The starting design was an 81-residue minibinder that laid two helices against a response regulator receiver protein, on a surface made of helices and neighbouring loops.

Target sequence: MSANKILIVEDEAVVSLDISRRLEKMGYEVMGRLASGEEAIELIQQERPDLVLMDINLQGEMDGIETATKLYKDHNLPVIYLTAYAGQSTLERAKESKPYGYILKPFKERELHAAIEIAISRHETE

Starting binder: SVEMIKKIINLIYKIAIKILEKIASKALDKVIEDWKANGGTEENEDELEEPNDEVLQVLLTIERAIKAVKDTLISIVNALQ

In silico complex, binder last:
């Protein structure tokens, strides 16, 4: 059947491009590369991904944690955070959104692949 | 108008980022091609993470510089309102 669809929400284009290239190498379909939480909320109303990769430190009106919380609670979408570093208070806020995983940047392809497969499998059994 | 000037600044920024993405894609393709030409294989791909990270860091530095210029121009325009 079709490959699992991944939505990337990351406001740095070079990082987003690198992630997209790695996902395609792994056999995923990249549904979109968005720079803001607002765009993510709008897009998923038209087409649903199987998983969302979310930069925890998005700039703008909605940060990554607010966006992820809304995606999970209002739309039942699994979210994995991508983060370079987060302070203690940011990590505590992230826990409240009940993410399906965290991945530190820089990451290995095996690490990302495993996290995505576990998250999709877990979401399918819920 | 001030709002029109801001829209133009943001449009130029978006174009610059699209150009950067094209350059980045070609640069990353070339890194992979050079790696394969020098004996790289799927089995030792993880061992070459540092060279790929170096190119990505240069590209990311360029992106952040472009954004800083855009943000500075927007700030100057806001101060003139």
């Amino acid at each position: 059947m079709s490959a699992n669809k991944i939505l990337i929400v990351e406001d740095e284009a070079v990082v987003s491009l690198d992630i997209s290239r790695r996902l395609e190498k792994m056999g995923y379909e990249v549904m979109g590369r968005l720079a803001s939480g607002e765009e993510a909320i709008e897009l998923i109303q038209q087409e649903r991904p199987d998983l969302v990769l979310m930069d925890i430190n998005l700039q703008g009106e909605m940060d990554g944690i607010e966006t992820a919380t809304k995606l999970y609670k209002d739309h039942n979408l699994p979210v994995i955070y991508l983060t370079a570093y987060a302070g203690q208070s940011t990590l505590e806020r992230a826990k409240e959104s009940k993410p399906y995983g965290y991945i530190l940047k820089p990451f290995k392809e095996r690490e990302l692949h495993a996290a995505i497969e576990i998250a999709i499998s877990r979401h399918e059994t819920e | 108008s001030v709002e029109m000037i801001k829209k133009i600044i943001n449009l130029i920024y978006k174009i610059a980022i699209k150009i950067l993405e094209k350059i980045a894609s070609k640069a990353l393709d070339k890194v992979i091609e050079d790696w394969k030409a020098n004996g790289g294989t799927e089995e030792n791909e993880d061992e070459l993470e540092e060279p790929n990270d170096e190119v990505l860091q240069v590209l990311l530095t360029i992106e952040r510089a472009i954004k800083a210029v855009k943000d500075t121009l927007i700030s100057i325009v806001n101060a003139l309102q």

All structures and outcomes here were computed by a predictive model, and none was confirmed by experiment.

On binder helix 1, E21 rested on target A13 and paired with R33, while L28 and D29 met target R21. On helix 2, L56, L59 and L60 lay over target E12, V14, V15 and D18. Binder E63 hydrogen-bonded to the target backbone at A13 and V14, and binder E45 and R64 formed salt bridges with target K25 and E12, respectively. Each variant was built on, and compared with, the best design so far, called the working design.

In the L56A variant, predicted binding was far weaker than in the working design. The leucine had packed against target D18, whereas alanine only grazed V14. New contacts elsewhere, including a salt bridge from binder E49 to target R22, apparently could not make up for the lost bulk.

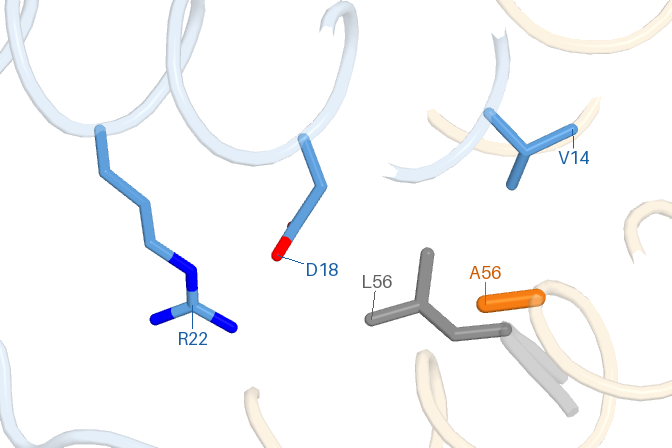
L56A beside target V14, D18 and R22, with the old side chain in gray, the new one in orange and target residues in blue. Here and below, any dashes link polar atoms that lie close in one sampled model; the discussion ignores those that don't recur across predictions.

Per the model, L56N probably impaired recognition of the target severely. No reliable pose emerged, so there were no new contacts to read. Asparagine is polar and smaller than leucine, and may have been a poor substitute for its packing on target D18.

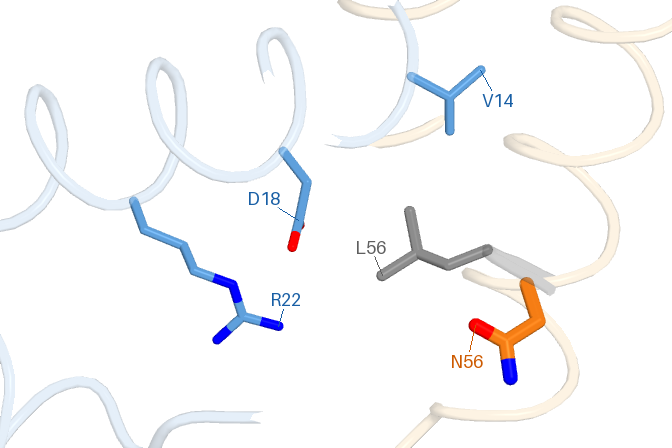
L56N with target V14, D18 and R22.

The I32Q plus L56K variant fell far short of the working design in predicted binding. On helix 1, position 32 traded a faint touch on target R21 for one on K25, while binder K56 found no lasting partner. The binder shifted, gaining some contacts but losing others, including its R64 salt bridge to target E12. Neither mutation could be blamed alone.

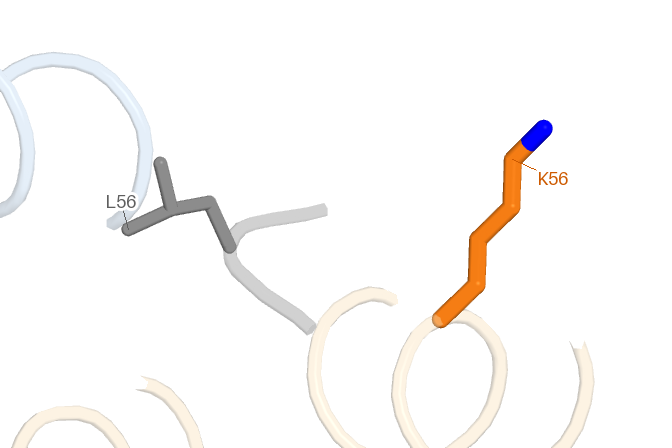
L56K with the old binder laid onto the new pose, and no target residue near enough to draw.

The binding prediction for I17M with L60Y was a large loss. Binder I17 had only skimmed target A13, but L60 had sat against E12 and V15, and the variant could not be placed with confidence. A tyrosine ring may have been too bulky there, though the methionine could also have contributed.

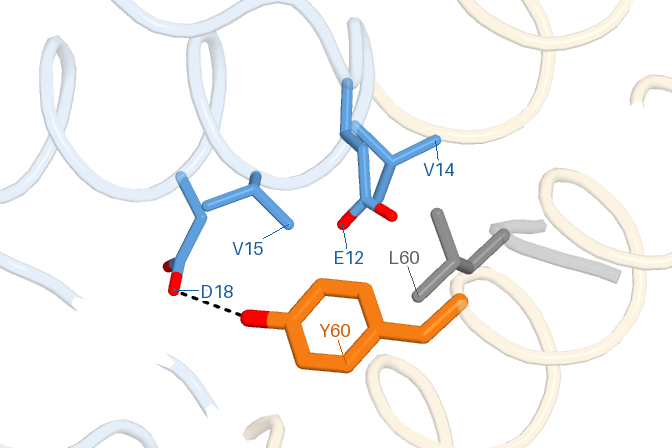
L60Y with target E12, V14, V15 and D18.

For E45Q with E63S, the model returned greatly impaired binding. There was no dependable pose. Glutamine removed the charge that had paired with target K25, and serine was probably too short to reach the backbone of target A13 and V14. Either could have mattered.

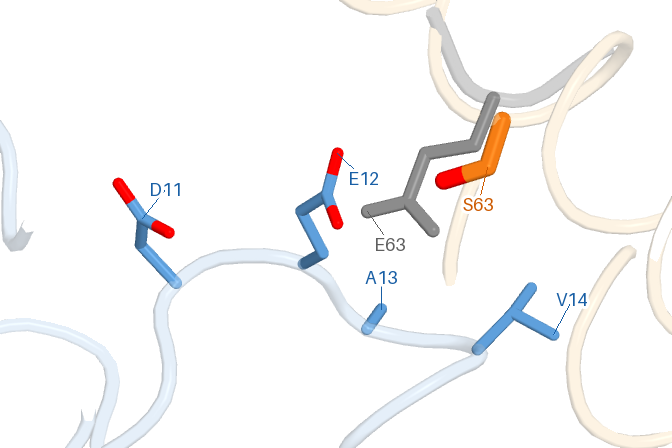
E63S with target D11, E12, A13 and V14.

With S25T and E45F, the modelled bond to the target was about as strong as in the working design. Threonine brushed target L17 and R21 just as serine had. Binder F45 gave up the salt bridge to target K25 but packed on E109, where the glutamate had faced a like charge. Those effects may have cancelled, and the pair was not kept.

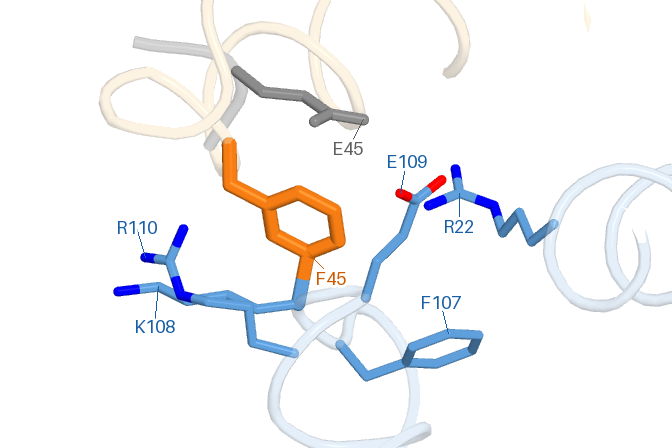
E45F with target R22, F107, K108, E109 and R110, the old binder laid onto the new pose.

According to the model, L20H with L56K probably left recognition intact. Binder position 20 still only grazed target V14, and binder E63 lost its packing there. K56 packed on target D18 and formed a salt bridge with it, although close to the positive R22. Lysine's long hydrocarbon stem could plausibly stand in for leucine, so the earlier L56K loss may have come from I32Q, unless H20 compensated here. The working design stayed unchanged.

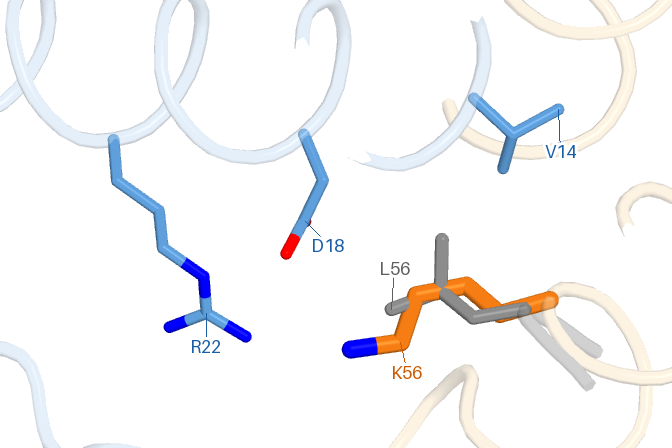
L56K with target V14, D18 and R22.

In predicted binding, the E63Y variant badly underperformed the working design. The glutamate had tucked against target E12, A13 and V14, where a helix begins, and tyrosine gave no trustworthy pose. The first turn of a helix exposes backbone NH groups that suit a compact hydrogen-bond acceptor, a role that a large ring probably could not fill.

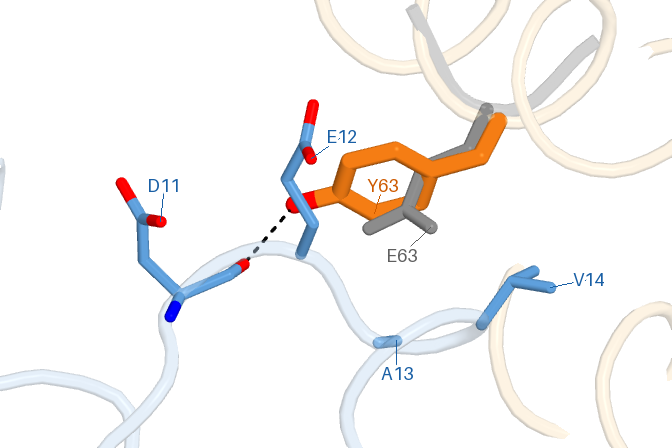
E63Y with target D11, E12, A13 and V14.

The computed call for L60I with E63K was a heavy loss of binding. The complex was too uncertain to interpret. Isoleucine branches nearer the backbone and may have fitted target E12 and V15 less well, while lysine's side chain cannot accept the hydrogen bonds that binder E63 had made.

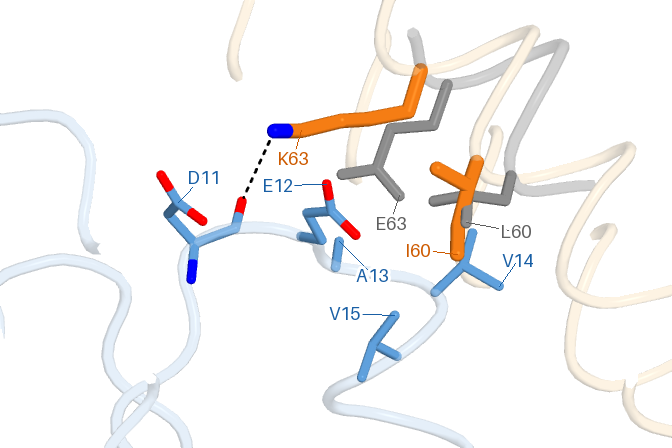
E63K and L60I with target D11, E12, A13, V14 and V15.

Model output for L60R with E63V showed much poorer binding. Arginine might in principle have paired with target E12, but no convincing pose appeared. The variant put a charge where leucine had covered target V15, and left position 63 with no polar group for the target backbone. Their separate costs were unknown.

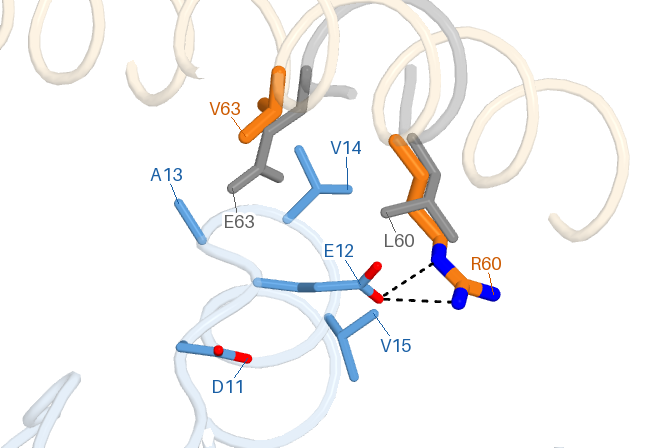
L60R and E63V with target D11, E12, A13, V14 and V15.

In the A24F variant, binding was predicted to be weaker than in the working design. This helix 1 alanine had hardly reached target L17, whereas phenylalanine packed on V14, L17 and D18, and binder S25 gained a hydrogen bond to target R21. However, binder L56 moved from target D18 to V14, and binder E63 lost its packing on V14. The ring seemed to win its contacts at the expense of helix 2.

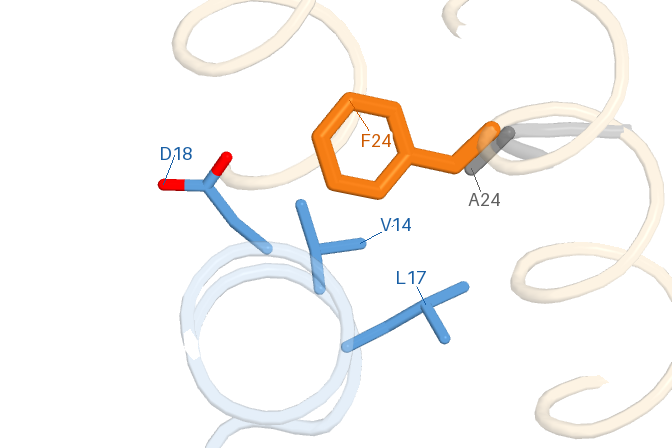
A24F with target V14, L17 and D18.

Per the model, E63K alone probably did severe harm to recognition. The binder again had no reliable placement. A positive hydrogen-bond donor is a poor match for the backbone NH groups of target A13 and V14, and this mutation could by itself have accounted for the loss seen alongside L60I.

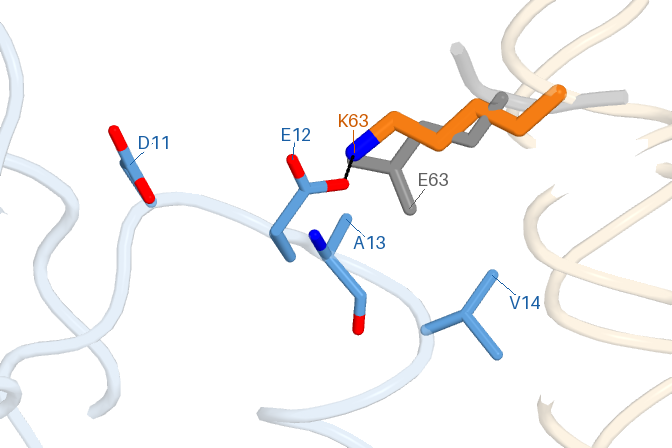
E63K with target D11, E12, A13 and V14.

The E63Q variant outperformed the working design in predicted binding and replaced it. Glutamine kept the packing on target E12, A13 and V14, along with the backbone hydrogen bonds. Elsewhere, binder N52 gained a hydrogen bond to target D18, and binder L56 added packing on V14. The amide preserved glutamate's reach and an accepting oxygen, which likely set it apart from the other replacements.

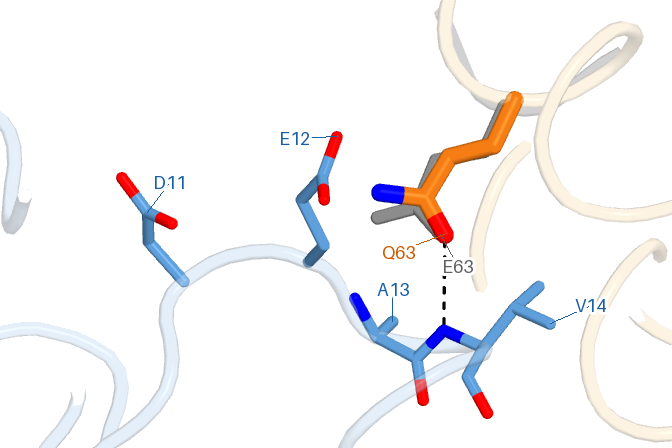
E63Q with target D11, E12, A13 and V14.

The binding prediction for S25N with P51I was a gain, and both were carried forward. Where serine had only brushed the target, binder N25 packed on L17 and hydrogen-bonded to R21. Position 51 made no lasting contact before or after, but removing a proline may have regularized helix 2, where nearby E49 gained packing and a backbone hydrogen bond with target E109 despite their like charges. The credit could not be divided.

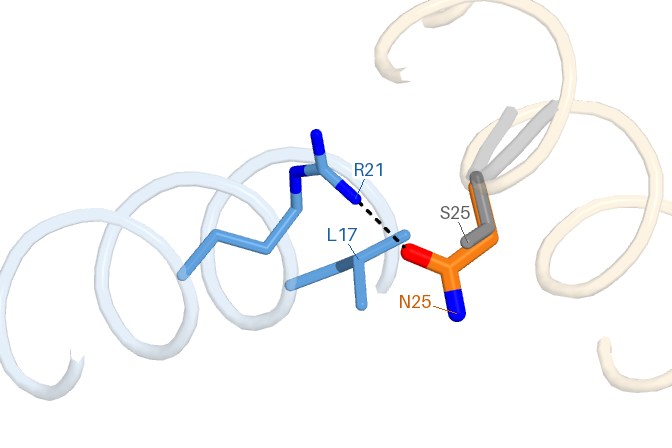
S25N with target L17 and R21.

For L28F with L59K, the model reported sharply impaired binding. Binder L28 had leaned on target R21 and L59 on target V14, and no credible pose survived their replacement. Crowding by the ring or a charge beside the nonpolar valine could each explain that.

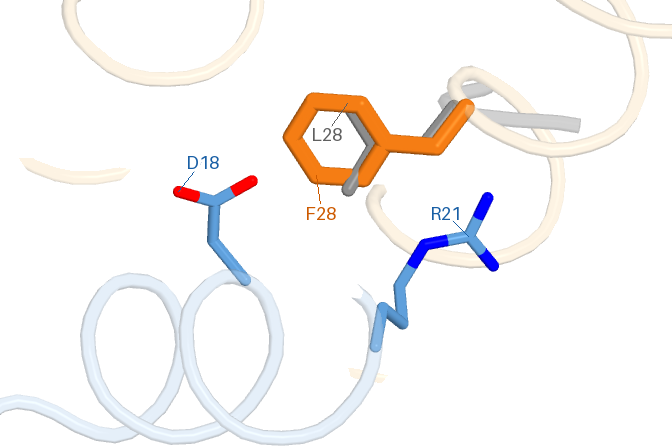
L28F with target D18 and R21, the variant laid onto the earlier design's pose.

In the E49W variant, expected binding was about as strong as in the working design. Tryptophan spread over target R22, K25 and E109, giving up glutamate's salt bridge to R22 and hydrogen bond to the E109 backbone. Binder E45 also lost its pairing with target K25. Broader packing and less repulsion from E109 seemed only to repay those losses, and E49 stayed.

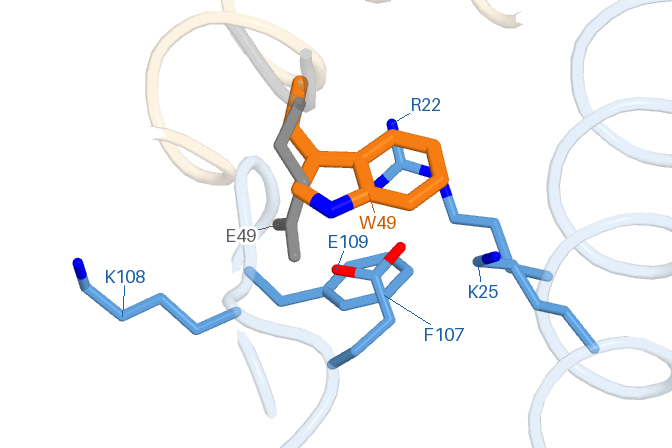
E49W with target R22, K25, F107, K108 and E109.

By the model's account, D29E with I32M probably weakened recognition a great deal. Binder E29 kept the salt bridge to target R21 and M32 gained packing on K25, yet binder N25 came off target L17 and binder E49 lost its bridge to R22. The longer side chains may have nudged the helices out of position, though the contacts did not fully explain so large a drop.

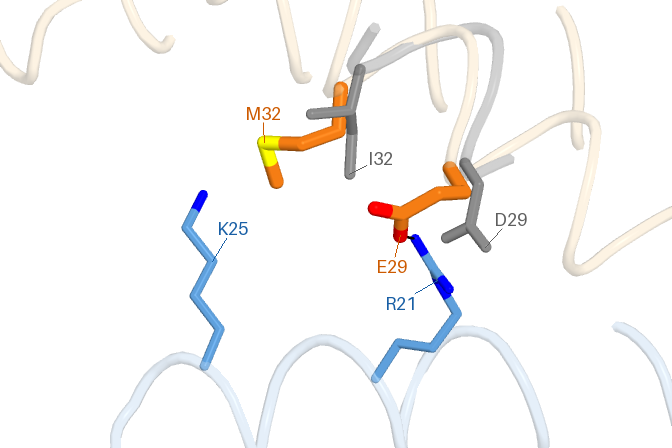
D29E and I32M with target R21 and K25.

The N52Q plus Q63E variant surpassed the working design in predicted binding and was kept. Binder position 52 lost its hydrogen bond to target D18 and only lightly touched R22 and E109. The restored E63 held the backbone hydrogen bonds but no longer packed on target V14. These contacts did not explain the gain. Since glutamine had been favored at 63 earlier, either N52Q outweighed the reversal or the preference depended on the surrounding sequence.

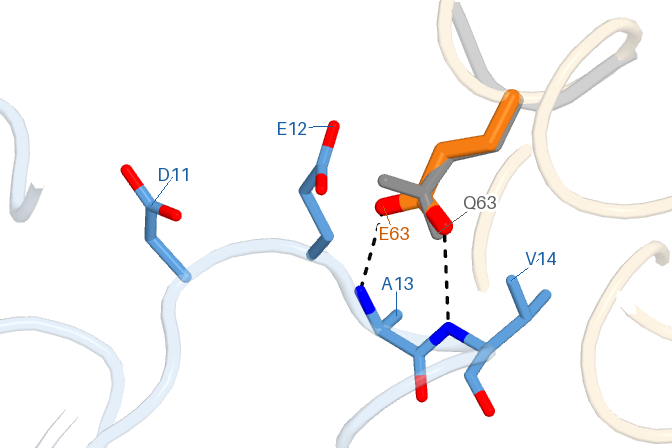
Q63E with target D11, E12, A13 and V14.

That variant was the best overall, differing from the start by S25N, P51I and N52Q. Its interface was modelled with confidence, and its predicted binding was far better than the starting design's.

Final binder: SVEMIKKIINLIYKIAIKILEKIANKALDKVIEDWKANGGTEENEDELEEIQDEVLQVLLTIERAIKAVKDTLISIVNALQ

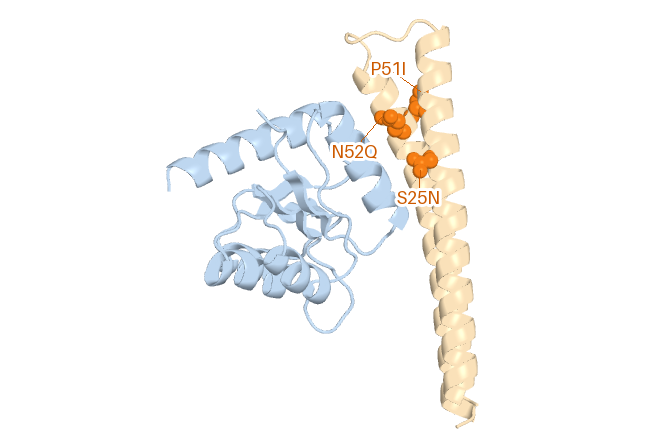
The whole final complex, with the target in pale blue, the binder in pale orange and side chains that differ from the start as orange spheres.

For this target, the predictions most clearly favored glutamate or glutamine at binder position 63, accepting hydrogen bonds from the backbone of target A13 and V14. Beside it, they favored leucines at 56, 59 and 60 around target V14, V15 and D18, although lysine at 56 was tolerated in one pairing. On helix 1, the preferred set was a small A24, with N25, L28 and D29 gathered around target R21. N25 arrived together with the removal of proline at 51, and Q52 with the return of E63, so each had support only as part of a pair.

Around that core, the best model matched charges: binder E21 with target R33, D29 with R21, E45 with K25, D46 with R110, E49 and D53 with R22, and R64 with E12. Variants with an aromatic residue at 45 or 49 broke even. The predictions disfavored lysine or tyrosine at 63, alanine or asparagine at 56, and phenylalanine at 24. On the less direct evidence of paired mutations, they also argued against shortening 63, replacing the leucines at 28, 59 and 60, or altering 29 and 32.